# Mutational analysis of a minibinder against a Streptomyces RimI-like enzyme

The target is a ribosomal protein S18 acetylase RimI-like enzyme from Streptomyces, possibly one domain of it: MHVWAVNDSDDDLAAGLVGYTWATWLHVTYLWVDERHRGTGLGAALLREAERIASKDRGCRSSRLETWDFQAPRFYEKQGYEVVCVIPDYPPGITEYTLMKRLG

The starting design is a 90-residue minibinder: GKYDLSYLLVKNKDDDDDKYVPVIFVRAKGSLTPETFVFDATSKDLDDVIDEFKAFVRKLKKKHPKYAEEFDALLEKLDNEDDVEFYENN

Predicted starting complex, target first:
Amino acid sequence: MHVWAVNDSDDDLAAGLVGYTWATWLHVTYLWVDERHRGTGLGAALLREAERIASKDRGCRSSRLETWDFQAPRFYEKQGYEVVCVIPDYPPGITEYTLMKRLG
Amino acid sequence: GKYDLSYLLVKNKDDDDDKYVPVIFVRAKGSLTPETFVFDATSKDLDDVIDEFKAFVRKLKKKHPKYAEEFDALLEKLDNEDDVEFYENN
Repeated sequence: MHVWAVNDSDDDLAAGLVGYTWATWLHVTYLWVDERHRGTGLGAALLREAERIASKDRGCRSSRLETWDFQAPRFYEKQGYEVVCVIPDYPPGITEYTLMKRLG
Repeated sequence: GKYDLSYLLVKNKDDDDDKYVPVIFVRAKGSLTPETFVFDATSKDLDDVIDEFKAFVRKLKKKHPKYAEEFDALLEKLDNEDDVEFYENN
């Protein structure tokens, strides 16, 4: 699954999402938003489309991801995700968060 | 139709005014790779933003005539403000 957005106003790649579906799960591998387009909700729009496609076309009932960004849980929680695992020092000095959401 | 269209009008709260980013996703049915169309609306008034969004959809229809049916259906939805799908980014 690849969702790429080029903004018509500047012709630059503004955001991208990479994921895959397996065993009724969407795995979001990567979600990136260019700094010039951060805070515009474009990341949320790409995530919602990935979830819609996974649910509609692959029958996915759940979505999950891992992140090491300590600010990322707030973003995903606004999208209906929950933190289900927190692993400190993985790697040392960095915390890994596992988040999931039920689709549908 | 051969295509699945979804759209979202992203609403951002600014200190003084709302800011809007319309987003359109179009894909062949069964594809996991949508084509994405996005622009930054310049108006802070919703009625004017919807007019900007309609103009953008008409521009896209000219550039991508294969999506004409899906874009016409979107234009019809945008003619009815109560049917417009929002996402509030906060």

The site spans the target's N-terminal strand and adjoining loop (Met1 to Asp11), a loop around Thr40, and a helix running from hydrophobic Leu42, Ala45 and Leu46 to charged Glu49, Arg52, Asp57 and Arg58. The binder's first two strands face this helix, and its third lies alongside the target strand. All structures are computer models, and all effects on binding are predicted from them, not measured.

Step 1. The V38L/K59I variant is predicted to bind far less avidly than the starting design, which remains the current lead. Binder Val38 rests against target Asn7 and forms a backbone hydrogen bond with target Asp8, whose charge pairs with binder Lys59. The variant has no reliable binding mode. Isoleucine cannot keep the salt bridge, and leucine favors strands less than valine does, so either mutation may contribute.

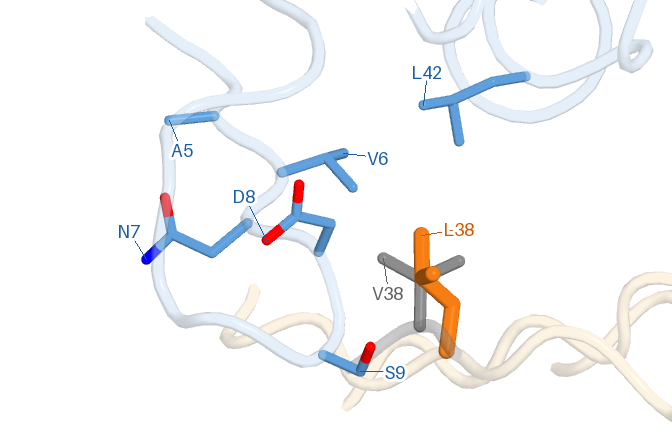
V38L near target Asn7 and Asp8, with the old side chain gray, the new one orange and target residues blue. Here and below, any dashes link polar atoms that lie close in one sampled model; a bond that most other predictions lack is treated as absent in the text.

Step 2. With P34T/T36A in place, the binder is predicted to outbind the current lead, and both mutations are kept. Binder Pro34 touches target Val3 and Ile53 but has no backbone NH to donate. Thr34 keeps the Val3 contact and forms backbone hydrogen bonds with target His2 and Trp4. Binder Ala36 trades threonine's side-chain hydrogen bond for backbone pairing with target Trp4 and Val6. A more continuous sheet between the proteins probably explains the gain.

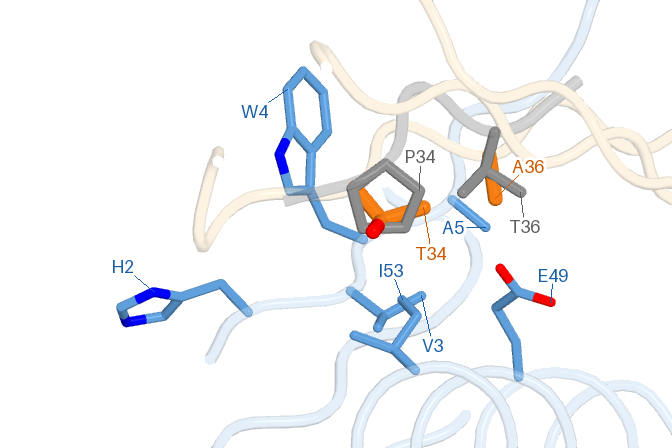
P34T/T36A beside target His2, Val3, Trp4 and Ala5.

Step 3. Given D40P/F56P, binding is expected to be greatly diminished. In the current lead, binder Asp40 only grazes target His37, while binder Phe56 lies against target Asp8. The variant cannot be placed with confidence. Proline at 56 removes an aromatic contact and may break the binder's helix, although the loop proline could also contribute.

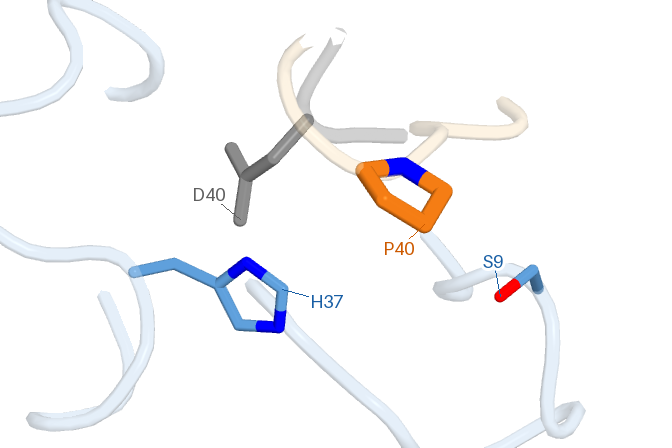
D40P near target Ser9 and His37.

Step 4. The V10N/F25R variant is predicted to bind far less avidly than the current lead. Binder Val10 covers target Gly41, and binder Phe25 sits among target Val3, Ala45, Leu46 and Glu49. No dependable complex emerges, plausibly because polar and charged groups are costly to bury against this mostly nonpolar surface.

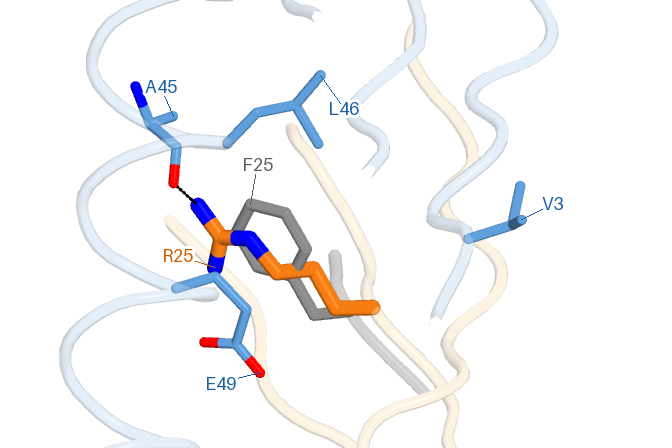
F25R among target Val3, Ala45, Leu46 and Glu49.

Step 5. With L32K/T34W in place, the modelled binder falls far short of the current lead. Binder Leu32 and Thr34 both pair with the target strand, whereas the variant's position is uncertain. Tryptophan may be too bulky beside target Val3, and lysine may be repelled by target Arg58.

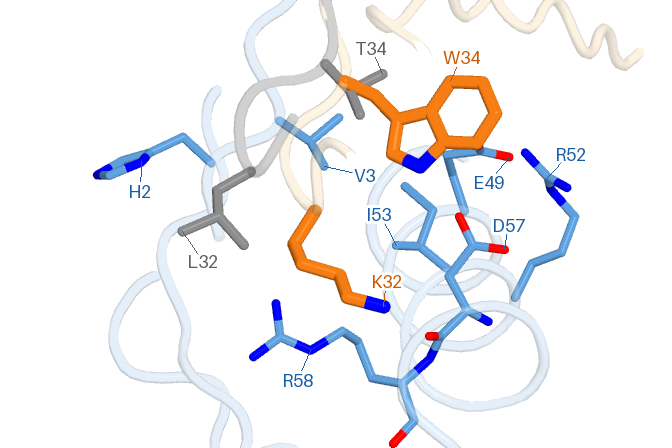
L32K/T34W overlaid on the earlier design's pose, near target Val3, Ile53 and Arg58.

Step 6. Given T34A/A36T, the model expects diminished binding. Binder Ala34 preserves the contacts of Thr34. Binder Thr36 regains its side-chain hydrogen bond to the backbone of target Trp4, but both it and binder Val38 lose their backbone bonds to target Val6. This shortened pairing points to position 36, although neither mutation is tested alone.

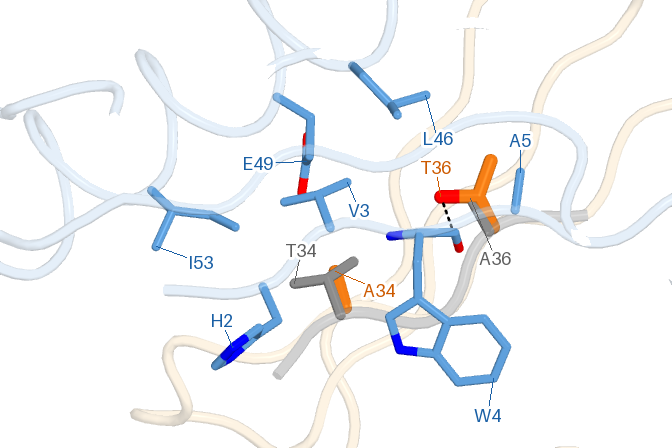
T34A/A36T beside target Val3, Trp4 and Ala5.

Step 7. The S6T/V10I variant is predicted to bind more avidly than the current lead and replaces it. Binder Thr6 retains serine's hydrogen bond to target Glu49. Binder Ile10 still covers target Gly41 and now reaches Ala45, while binder Leu8 gains contact with target Arg48. Added nonpolar contact and threonine's preference for strands may both help.

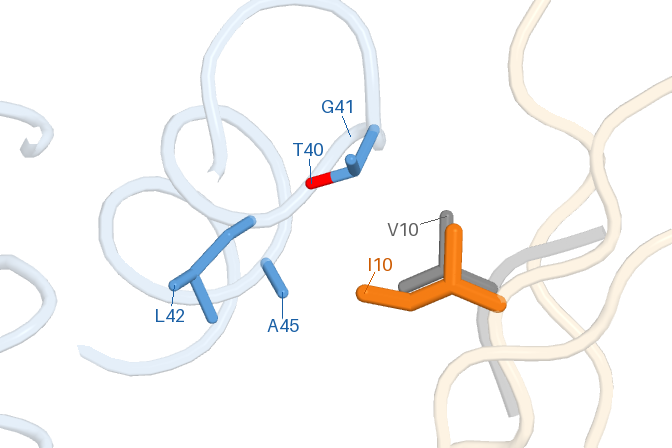
V10I near target Gly41 and Ala45.

Step 8. With T6L/A36R in place, the binder is expected to underperform the current lead by a wide margin. Leucine cannot reproduce the hydrogen bond from binder Thr6 to target Glu49. Arginine puts a long, charged side chain where binder Ala36 fits against target Ala5, possibly forcing the paired strands apart. No trustworthy arrangement is found to confirm this.

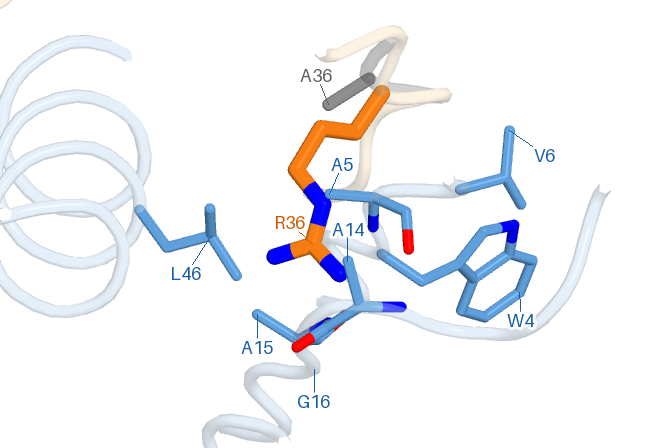
A36R overlaid on the earlier design's pose, near target Trp4, Ala5, Val6 and Leu46.

Step 9. Given L8R/N89S, predicted binding is much weaker. Binder Leu8 lies against target Ala45 and Arg48, and arginine replaces that packing with a positive charge close to Arg48. Binder Asn89 hydrogen-bonds to the backbone of target Gly39, which the shorter serine scarcely reaches. Binder Tyr87 also loses its contacts with target Ala44 and Gln79. Repulsion and lost contacts probably act together.

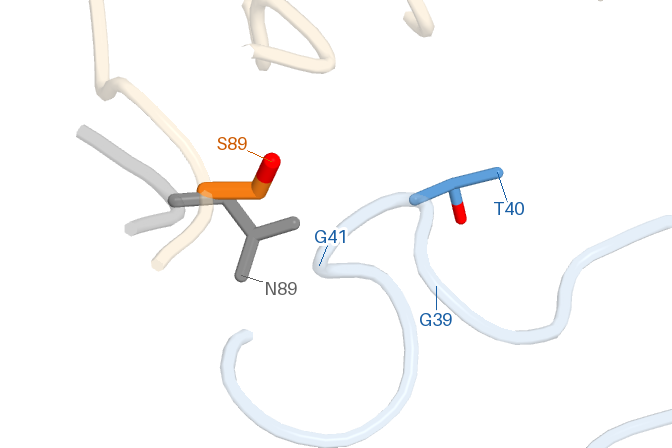
N89S beside target Gly39, Thr40 and Gly41.

Step 10. The V23Y/T34V variant is predicted to bind far less avidly than the current lead. Binder Val23 touches target Leu42 and binder Thr34 pairs with the target strand, but the variant yields no convincing complex. Since valine resembles threonine in shape, crowding by tyrosine is the likelier cause, though loss of the threonine hydroxyl may matter.

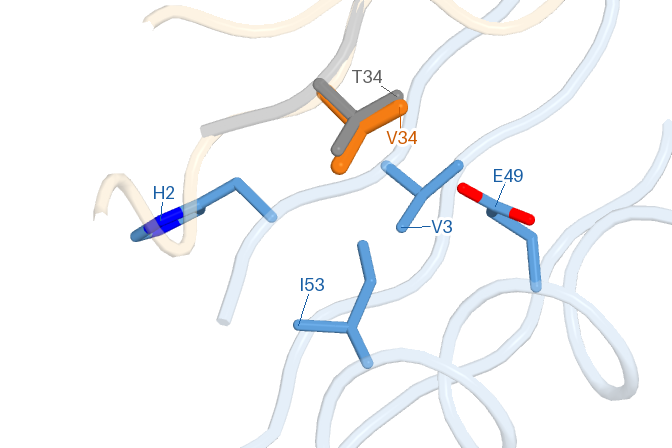
T34V near target His2, Val3, Glu49 and Ile53.

Step 11. With D4F/Y87R in place, computed binding falls far below that of the current lead. Binder Asp4 forms a salt bridge with target Arg52, despite nearby Glu49. Binder Tyr87 rests on target Ala44 and hydrogen-bonds to Gln79. The variant's interface is unresolved, but phenylalanine cannot form the salt bridge, and the new arginine may be repelled by target Arg48.

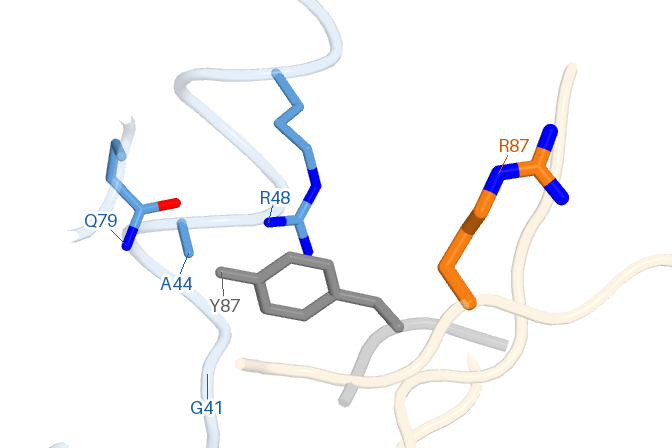
Y87R near target Ala44, Arg48 and Gln79.

Step 12. Given F25D/F86Y, the model expects sharply diminished binding. Binder Phe86 has no steady target contact, whereas Phe25 covers the hydrophobic patch between the target's strand and helix. Aspartate would leave this patch unfilled and bring negative charge near target Glu49. As in step 4, no reliable complex forms, consistent with a need for a hydrophobic residue at 25.

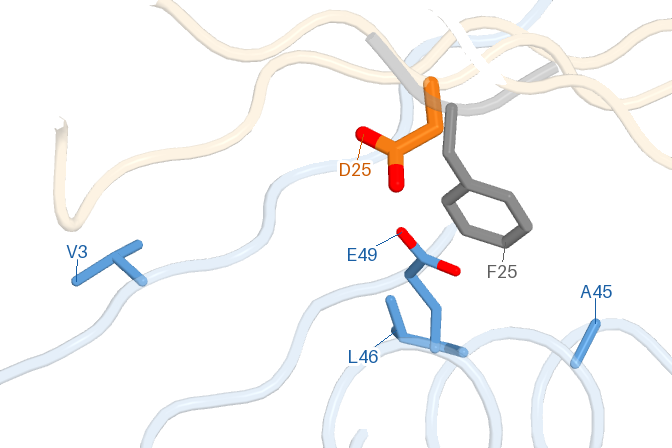
F25D among target Val3, Ala45, Leu46 and Glu49.

Step 13. The V21M/L32D variant is predicted to bind more avidly and becomes the current lead. Binder Val21 only brushes target Thr40, while the longer methionine lies against both Thr40 and Leu42. Binder Asp32 exchanges leucine's packing against target Met1 and Arg58 for a salt bridge with Arg58, keeping the backbone bond to target His2. Either change could account for the gain.

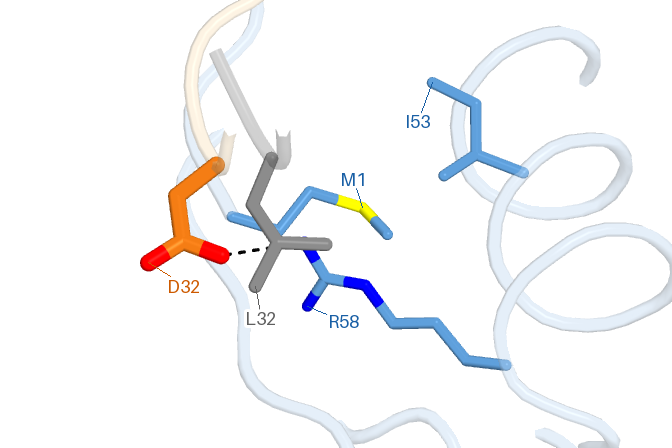
L32D near target Met1, Ile53 and Arg58.

Step 14. With F37E/F39G in place, the binder is predicted to roughly match the current lead, which is retained. Binder Phe37 makes only glancing contact with target Val6, and glutamate there approaches the like charge of target Asp11. Glycine removes most of the contact between binder Phe39 and target Asp8. Neither ring seems essential, though the contacts do not explain why these changes cost so little.

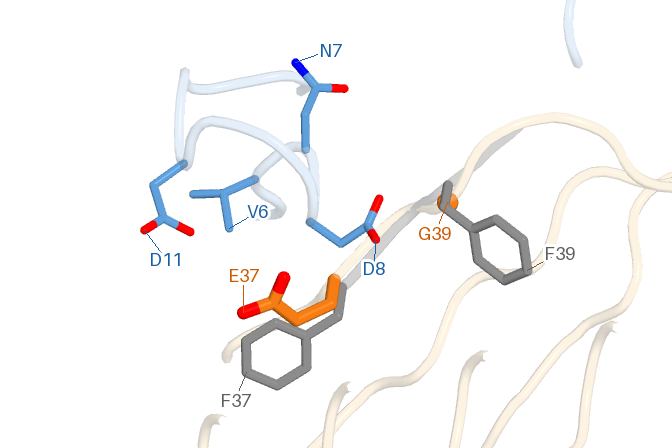
F37E/F39G near target Val6, Asp8 and Asp11.

Step 15. Given T6L/M21L, binding is expected to weaken. Binder Leu6 loses threonine's hydrogen bond to target Glu49, and neighboring Asp4 loses its salt bridge to target Arg52. Binder Leu21 contacts target His37 instead of Thr40 and Leu42. Both losses may matter. Because a complex persists here with T6L, A36R is the likelier source of the disruption in step 8.

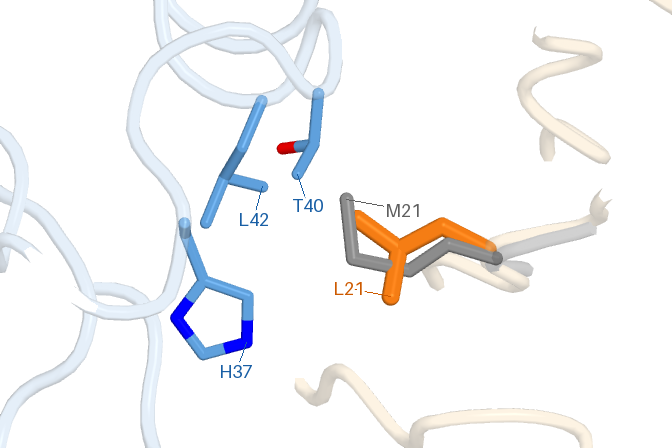
M21L near target His37, Thr40 and Leu42.

Step 16. The A36L/E85Y variant is predicted to bind far less avidly than the current lead. Binder Glu85 makes no consistent target contact, while Ala36 sits against target Ala5 within the paired strands. The variant has no well-defined binding mode. Crowding at 36 would fit the threonine and arginine results, although an effect of E85Y cannot be excluded.

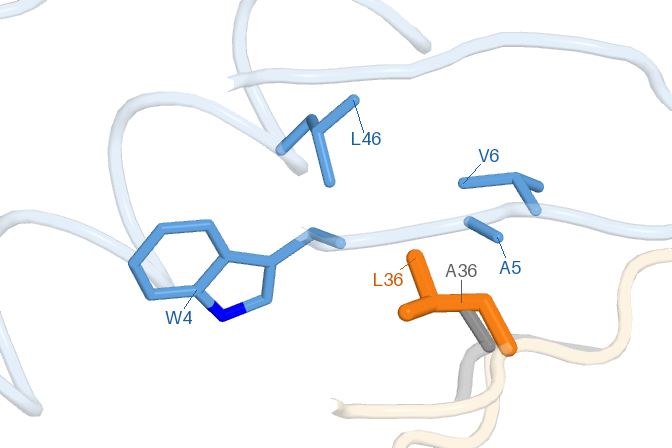
A36L near target Trp4, Ala5, Val6 and Leu46.

The best design, from step 13, carries S6T/V10I/V21M/L32D/P34T/T36A. Its interface is modelled with confidence, and its predicted binding is far better than that of the starting design.

Final sequence: GKYDLTYLLIKNKDDDDDKYMPVIFVRAKGSDTTEAFVFDATSKDLDDVIDEFKAFVRKLKKKHPKYAEEFDALLEKLDNEDDVEFYENN

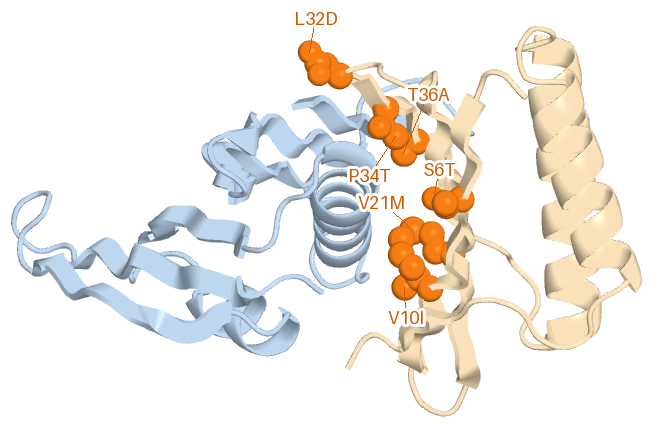
The final complex, with the target pale blue, the binder pale orange and side chains that differ from the start as orange spheres.

Since all mutations come in pairs, individual preferences are inferred. The predictions favor a binder strand, residues 32 to 38, whose backbone pairs with the target from His2 to Asp8. Binder position 34 suits a modest residue with a free backbone NH, such as threonine, and 36 suits alanine. Along the target helix and preceding loop, they favor hydrophobic binder residues: Leu8, Ile10, Met21, a compact Val23 and an aromatic Phe25. Around these, binder Asp4, Thr6, Asp32, Lys59, Tyr87 and Asn89 supply polar partners for target Arg52, Glu49, Arg58, Asp8, Gln79 and the Gly39 backbone, respectively. Binder side chains 37 and 39 appear more tolerant. The predictions disfavor charge at binder positions 8 and 25, bulk at 23, 34 and 36, and proline within the pairing strand or the binder's helix.